Student: The target is the copper chaperone PCu(A)C from Shewanellaceae: MRMISTIFVALVSVFSSSTFATDVKIDDAWIRAMPPTSRVVPIYLTMENTGSKTVSLTAISSPRGYVEIHQTLMKDGMMRMQQVDKVDISAGGKSKLEPAGFHGMLMNFTDGVPAKGESVPLTLTLSNGDKVSITATVKMSADTEDHSHHH

The starting minibinder is: DELEEKIKELGFSKKDVKKIARLIKNAAKNGITEISKYELAIVVEGNLGDILTEEQFEKIAEIFKDYIKSQ

Predicted complex (target, then binder):
Amino acid sequence: MRMISTIFVALVSVFSSSTFATDVKIDDAWIRAMPPTSRVVPIYLTMENTGSKTVSLTAISSPRGYVEIHQTLMKDGMMRMQQVDKVDISAGGKSKLEPAGFHGMLMNFTDGVPAKGESVPLTLTLSNGDKVSITATVKMSADTEDHSHHH
Amino acid sequence: DELEEKIKELGFSKKDVKKIARLIKNAAKNGITEISKYELAIVVEGNLGDILTEEQFEKIAEIFKDYIKSQ
């Protein structure tokens, strides 16, 4: 009788992908708590680009309403707010949405003005096609939860 | 009232004076104790639909701070 040869094939599955997460981190995302009669609430956040290429924020969306990105401009004693198409985040740099600069404006609320203590979903669309899903906390001021440097 | 008189001195229409006064009163009722001129501009522009000068926003921010302290 012939011997049946047994062949053992050791399949070594090595996925050597040293992939890193998206290069844009979002910190301190919050919405200023405003009265229920408000037509607009501001969105603030910090974006950090740890990558080697400039990336831009091109849109913010939310199920709670419509979001525009605006810039406060100061010229010759005139304060002007204008809608912008993007906010650049330089390679290795940070960009902020903040009252005196770029900021989000949430309006046309689908379920009333967001209340203090709510978490509001935001989707950030980046110029490289990435989408970043975050939540913004509705709060009275930036420094209520902003002691992360004091561990 | 006293708040409306202070706002009127900035040269706003009677209708706009009432809107600004209502914004300040509602903000105070909802526990807002401090607001920068820049954030006030964001909120006021959304309600008035007009562009205001930096001086107007600075004076409105002062009026807001004084109102809060008087409460």

Tutor: All structures and binding outcomes here are computed predictions, with no measurements behind them.

Student: Binder Ile32, in a loop, rests against target Met34 and Met140. Is the Ile32Leu variant predicted to bind more tightly or more loosely than the start?

Tutor: Neither; predicted affinity is about the same, so the start remains the incumbent. Leucine keeps target Met140 and trades Met34 for Arg32, apparently an even exchange.

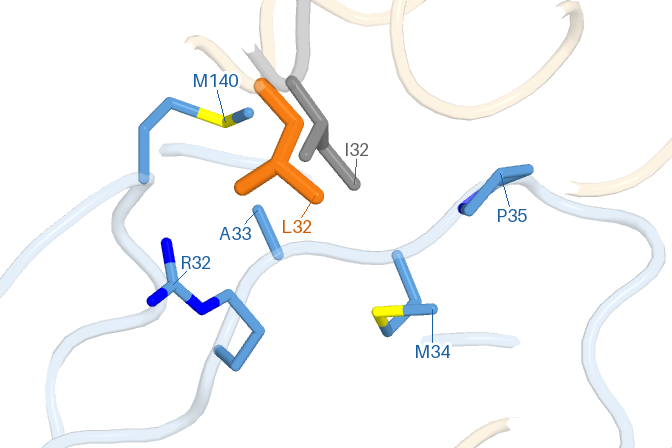
Ile32Leu near target Arg32, Met34 and Met140, with the old side chain gray, the new one orange and target residues blue. Here and below, any dashes link polar atoms that lie close in one sampled model; the description keeps to bonds found in a majority of the models.

Student: Binder Ala27, in helix 2, only grazes target Pro35. Is the predicted effect of Ala27Met on affinity positive, negative or null?

Tutor: Positive, and large, making this the incumbent. Methionine lies against target Met34 and Pro35, and its long, flexible side chain probably covers nonpolar surface that alanine cannot reach. Binder Glu34 also gains a backbone hydrogen bond to target Arg32, while binder Ile32 leaves target Met34.

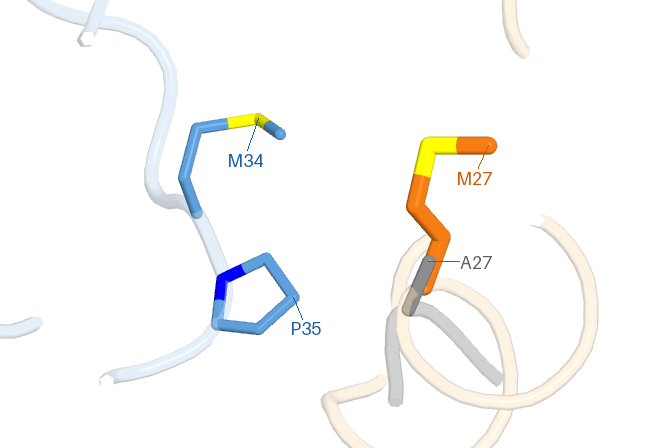
Ala27Met beside target Met34 and Pro35.

Student: Binder Ile42, in helix 3, sits among target Pro42, Met81, Pro99, His103 and Met105. Binder Glu54, in helix 4, touches target Met74 and Met79. Weaker or stronger in the prediction: the binder with Ile42Arg and Glu54Gly?

Tutor: Weaker. Arginine hydrogen-bonds to target His70 and His103 but leaves both prolines, and glycine merely brushes target Met78. Lost packing at either position could outweigh the new bonds.

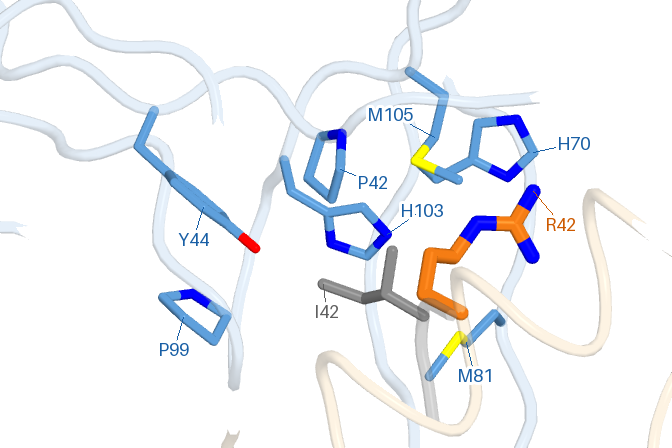
Ile42Arg among target Pro42, His70, Met81, Pro99 and His103.

Student: Binder Glu34, in a loop, has that backbone bond to target Arg32, and binder Gly46 skims target Arg39, Val40 and Met105. Is the Glu34Tyr, Gly46Trp variant modelled as stronger or weaker than the incumbent?

Tutor: Weaker. Tyrosine keeps the bond, and tryptophan meets target Val40, Met105 and Met107. However, binder Glu45 and Asn47 lose hydrogen bonds to the backbone of target Met81 and Arg39, respectively. The added bulk may displace these helix 3 neighbors.

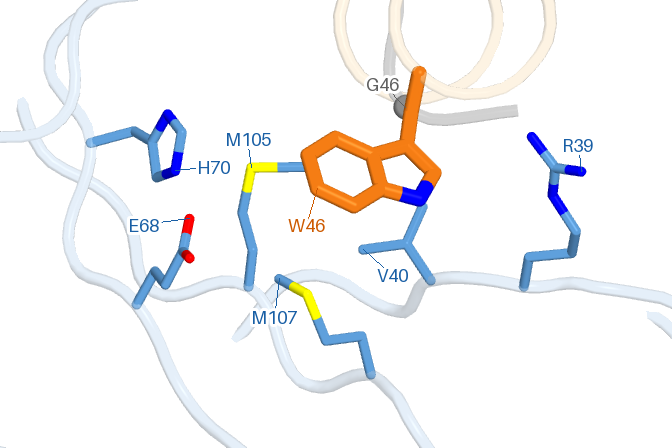
Gly46Trp near target Arg39, Val40, Met105 and Met107.

Student: Ile35Val changes a binder loop residue that hardly reaches target Arg32, and Gly46Glu replaces the same lightly engaged glycine. Is predicted binding tighter or looser than the incumbent's?

Tutor: Looser. Valine stays marginal and glutamate touches target Val40, but binder Glu45 and Asn47 lose the same bonds, and binder Ile42 leaves target Pro99. The repetition suggests that position 46 has little room, though neither variant isolates it.

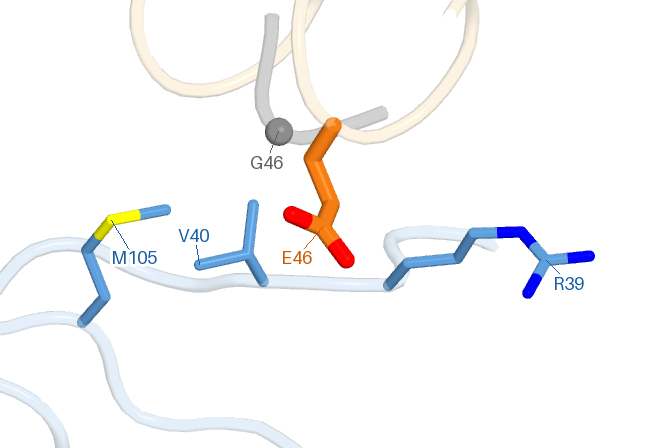
Gly46Glu near target Arg39, Val40 and Met105.

Student: Binder Glu39, in helix 3, forms a salt bridge with target Arg32, hydrogen-bonds to Tyr44 and touches Pro99. Binder Glu34 holds the same arginine through its backbone. Is the computed effect of Glu34Asp with Glu39Asn positive, negative or null?

Tutor: Strongly negative. No reliable bound arrangement emerges, so there are no new contacts to describe. Neutral asparagine cannot form the salt bridge, a plausible cause, although Glu34Asp may contribute.

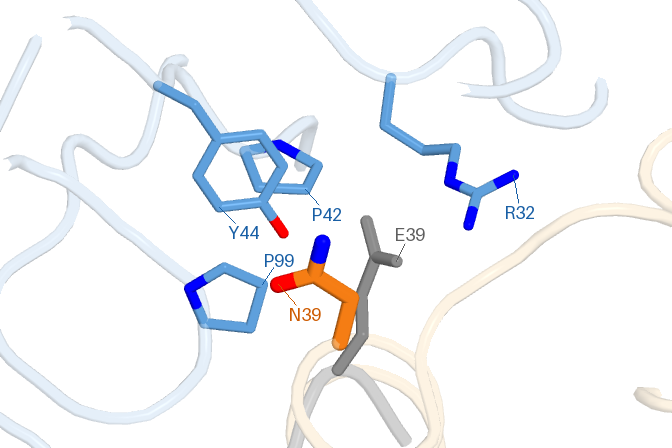
Glu39Asn, laid onto the earlier design's pose, near target Arg32, Tyr44 and Pro99.

Student: Take those same partners of target Arg32. Weaker or stronger in the model: the binder with Glu34Phe and Glu39Met?

Tutor: Far weaker, and again the binder cannot be placed with confidence. Methionine has roughly glutamate's reach without its carboxylate, which suggests that filling the space is not enough.

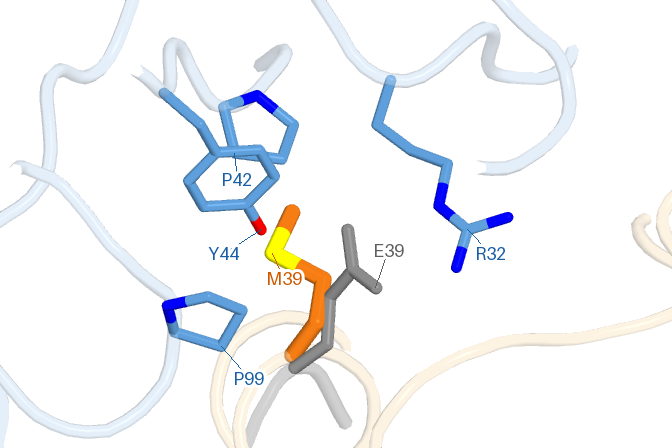
Glu39Met, laid onto the earlier design's pose, near target Arg32, Tyr44 and Pro99.

Student: Glu39Asp shortens the acid facing target Arg32 and Tyr44, while Ile51Pro changes a binder loop residue lying against target Met78 and Arg80. Is this variant predicted to be stronger or weaker than the incumbent?

Tutor: Stronger, and both mutations carry forward. Aspartate preserves the salt bridge and hydrogen bond, and proline keeps isoleucine's partners. Binder Ile32 and Ile35 gain packing on target Met34 and Arg32, respectively, while binder Glu34 loses its backbone bond and Glu54 leaves target Met79. Binder Lys19 also nears the like-charged target Arg39. A shorter acid or stiffer loop may sacrifice less freedom on binding, but their contributions cannot be separated.

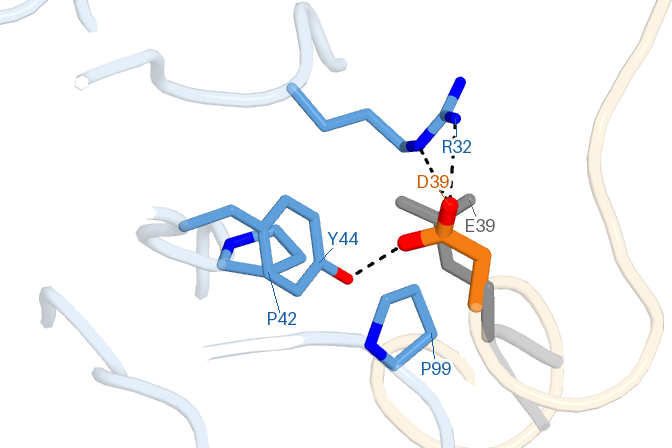
Glu39Asp facing target Arg32, Tyr44 and Pro99.

Student: Binder Ile42 still nestles among target Pro42, Met81, Pro99, His103 and Met105. Relative to the incumbent, is Ile42Met alone expected to bind more tightly or more loosely?

Tutor: More loosely. Methionine gains target Tyr44, loses Pro99 and keeps the rest. Since both side chains are nonpolar, the site probably prefers isoleucine's compact, branched shape.

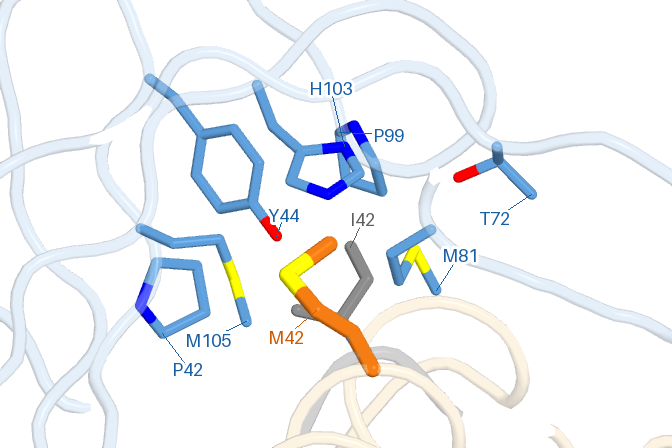
Ile42Met among target Pro42, Tyr44, Met81, Pro99 and His103.

Student: Binder Glu34 now only brushes target Arg32. Binder Glu45 lies along target Arg80 and Met81, hydrogen-bonding to the latter's backbone. Is the predicted effect of Glu34Phe with Glu45Asp positive, negative or null?

Tutor: Negative. Phenylalanine's backbone bonds to target Arg32, but aspartate retains only the packing against target Met81, and binder Asn47 loses a hydrogen bond to target Ser38. Aspartate may be too short for position 45.

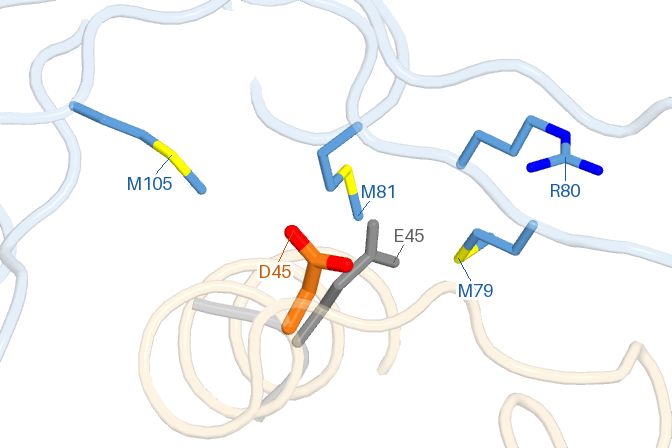
Glu45Asp beside target Met79, Arg80 and Met81.

Student: Binder Asp39 holds target Arg32 and Tyr44, while binder Glu54 touches target Met74 and bonds backbone to backbone with Gly77. Weaker or stronger, as computed: the binder with Asp39Met and Glu54Gln?

Tutor: Far weaker, with no trustworthy bound structure. Every variant lacking an acid at binder position 39 shares this fate. Each has a second mutation, but the missing carboxylate is the likely common cause.

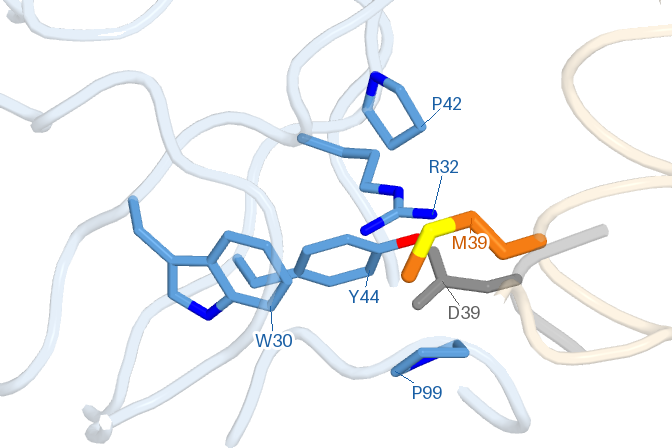
Asp39Met near target Trp30, Arg32, Tyr44 and Pro99.

Student: Binder Met27 covers target Met34 and Pro35, and binder Tyr38, in helix 3, spans target Thr72, Met79, Pro99 and Ala100. Is the Met27Ile, Tyr38Met variant a stronger or weaker predicted binder than the incumbent?

Tutor: Much weaker. Isoleucine keeps both partners, but the new methionine misses target Thr72. Binder Ile42 also leaves target Pro42, and binder Glu54 leaves target Met74. Losing the broad aromatic ring may loosen this patch, or isoleucine's branching may suit helix 2 poorly.

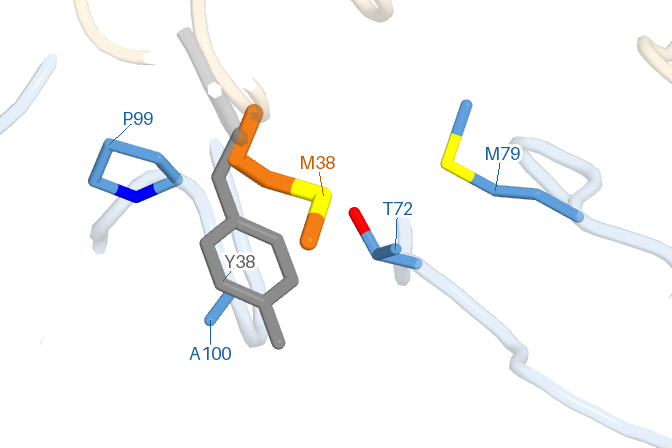
Tyr38Met against target Thr72, Met79, Pro99 and Ala100.

Student: Binder Phe57, in helix 4, leans on target Met74 and Met79. Is the Phe57Ile variant modelled as tighter or looser than the incumbent?

Tutor: Far looser. Isoleucine reaches only target Met79, and binder Glu45 slips off target Arg80. This lone mutation shows that the position matters, probably because an aromatic face packs well against methionine and is wide enough to bridge the pair.

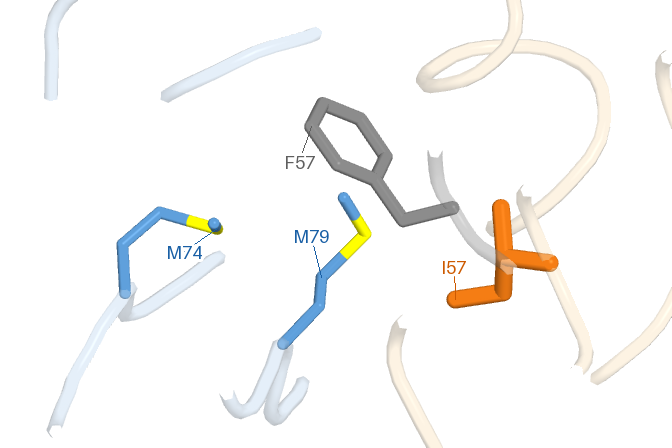
Phe57Ile beside target Met74 and Met79.

Student: Binder Met27 rests on target Met34 and Pro35, and binder Asn47 hydrogen-bonds to target Ser38 and the Arg39 backbone. Is the expected effect of Met27Tyr with Asn47Glu positive, negative or null?

Tutor: Negative, by a wide margin. Tyrosine keeps the packing and bonds to target Ser38, but glutamate loses both hydrogen bonds, merely touching target Arg39. Unlike asparagine, charged glutamate has no side-chain hydrogen to donate, which may matter here. Tyrosine may also crowd its neighbors, since binder Asn26 leaves target Pro35 and binder Ile32 leaves target Met34.

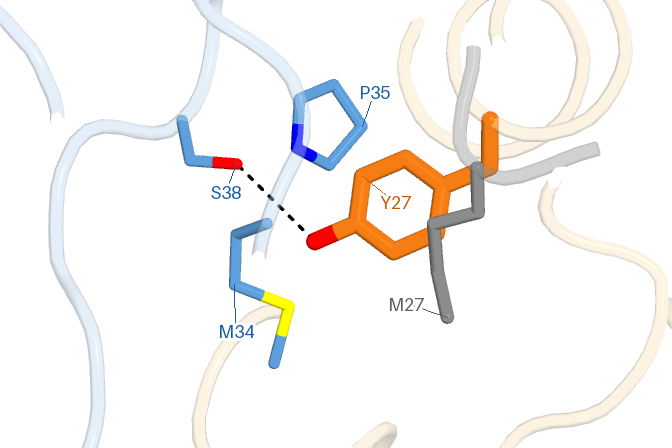
Met27Tyr near target Met34, Pro35 and Ser38.

Student: Binder Asn30, in helix 2, contacts target Pro35, and binder Ala41, in helix 3, lightly touches target Met79 and Met81. Weaker or stronger by prediction: the binder with Asn30Glu and Ala41Val?

Tutor: Weaker. Glutamate adds target Pro36, and valine just grazes target Met79. Binder Asn47 gains a backbone bond to target Arg39, but binder Phe57 loses target Met74. These mixed changes do not clearly explain the decline.

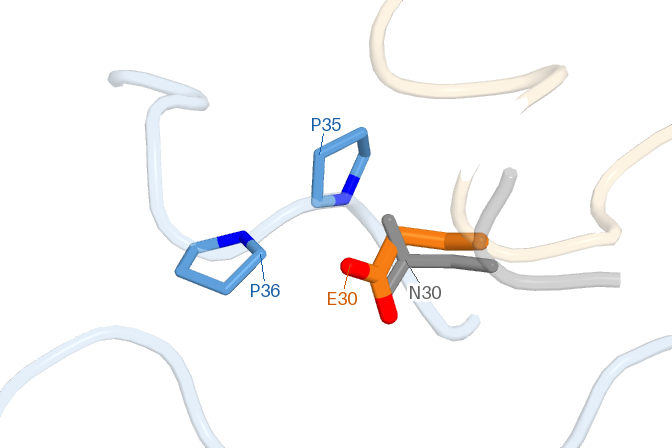
Asn30Glu beside target Pro35 and Pro36.

Student: In the loop before helix 4, binder Leu52 pairs its backbone with that of target Met79, and binder Thr53 touches target Met78. Is the Leu52Ile, Thr53Trp variant computed to be stronger or weaker than the incumbent?

Tutor: Weaker. The backbone pairing survives and tryptophan covers target Gly77 and Met78, but binder Glu45 loses its contact with target Arg80 and its bond to Met81. The reshaped loop may disturb the fit along this target strand.

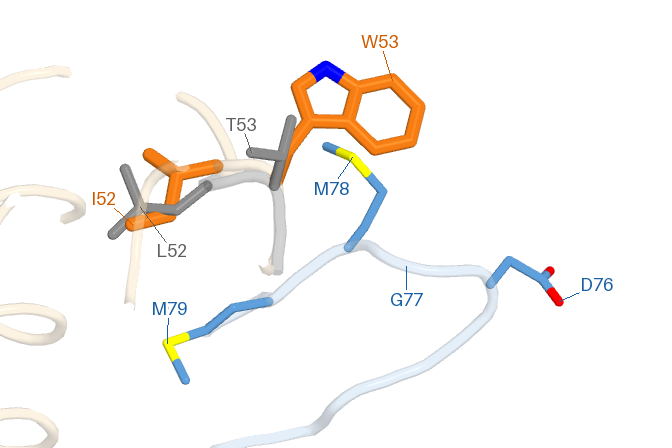
Thr53Trp and Leu52Ile along target Asp76, Gly77, Met78 and Met79.

Student: Binder Glu45 engages target Arg80 and Met81, and binder Phe57 bridges target Met74 and Met79. With Glu45Trp and Phe57Val, is predicted binding tighter or looser than the incumbent's?

Tutor: Much looser. Tryptophan meets target His70, Met81 and Met105 but leaves Arg80, and valine retains only target Met79. Binder Asn47 loses its bonds to target Ser38 and Arg39. Given Phe57Ile, removing the phenyl ring could explain much of this, though tryptophan may add to it.

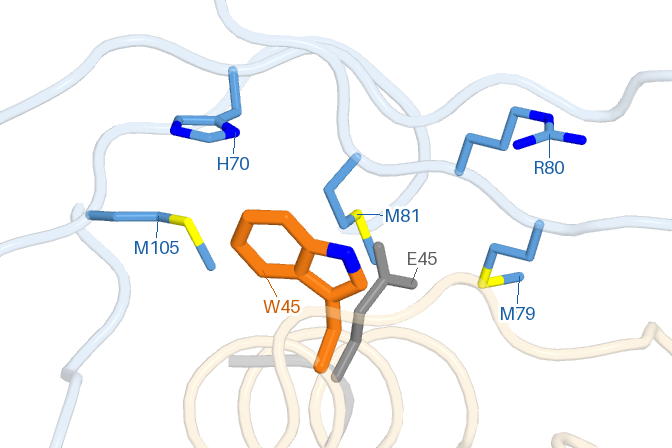
Glu45Trp among target His70, Arg80, Met81 and Met105.

Student: Binder Asn26, in helix 2, touches target Pro35 and hydrogen-bonds to Thr37. Binder Glu45 still lies along target Arg80 and bonds to the Met81 backbone. Is the predicted effect of Asn26Ala with Glu45Met positive, negative or null?

Tutor: Positive, and this becomes the incumbent. Both hydrogen bonds disappear, yet alanine keeps target Pro35 and methionine stretches across target Met79, Arg80 and Met81. A flexible, nonpolar chain plausibly suits this methionine-rich strand better than a charge, and alanine may steady helix 2. Neither mutation can take sole credit.

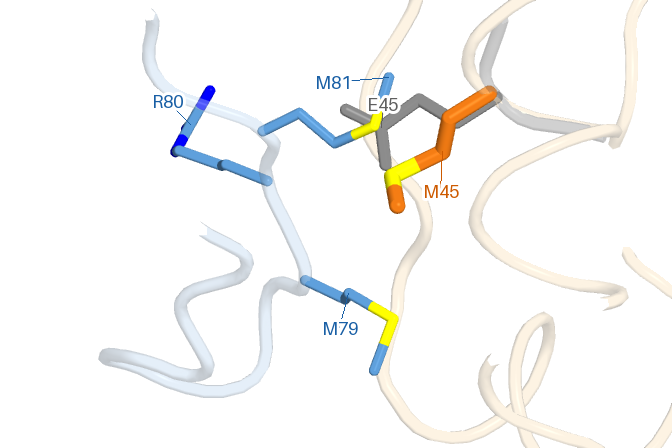
Glu45Met along target Met79, Arg80 and Met81.

Student: Which design comes out best overall?

Tutor: The one carrying Asn26Ala, Ala27Met, Glu39Asp, Glu45Met and Ile51Pro. It is predicted to bind far better than the start, with a confidently modelled interface.

Its sequence is: DELEEKIKELGFSKKDVKKIARLIKAMAKNGITEISKYDLAIVVMGNLGDPLTEEQFEKIAEIFKDYIKSQ

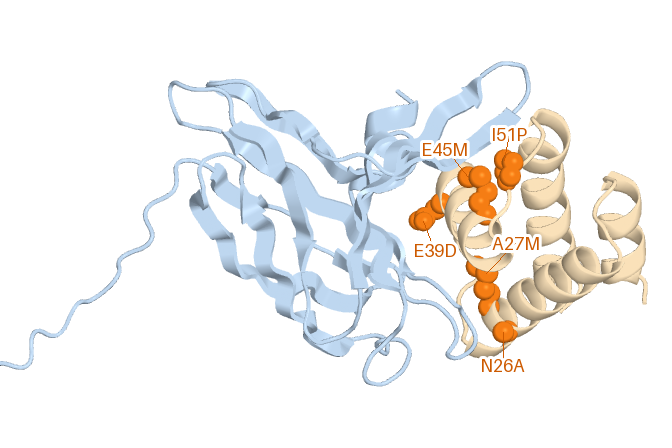
The final complex, with the target pale blue, the binder pale orange and side chains that differ from the start as orange spheres.

Student: What does this target want from a binder?

Tutor: The predictions favor an acidic anchor amid well-fitted nonpolar side chains. The anchor is aspartate or glutamate at binder position 39, facing target Arg32 and Tyr44. Single mutations support methionine at binder position 27 over target Met34 and Pro35, isoleucine at 42 among target Pro42, Met81, Pro99 and His103, and phenylalanine at 57 against target Met79.

Paired mutations give less certain support to binder Tyr38 for broad packing, Met45 and Pro51 along the target's methionine-rich strand, Asn47 for hydrogen bonds to target Ser38 and Arg39, and small residues at binder positions 26 and 46.

The predictions argue against neutralizing binder position 39, putting a long or charged chain at 42, shrinking the aromatic at 57 or enlarging Gly46. They also caution against bulk added merely for extra contact: every tryptophan variant reaches new target residues, yet loses hydrogen bonds elsewhere and is predicted to bind more weakly.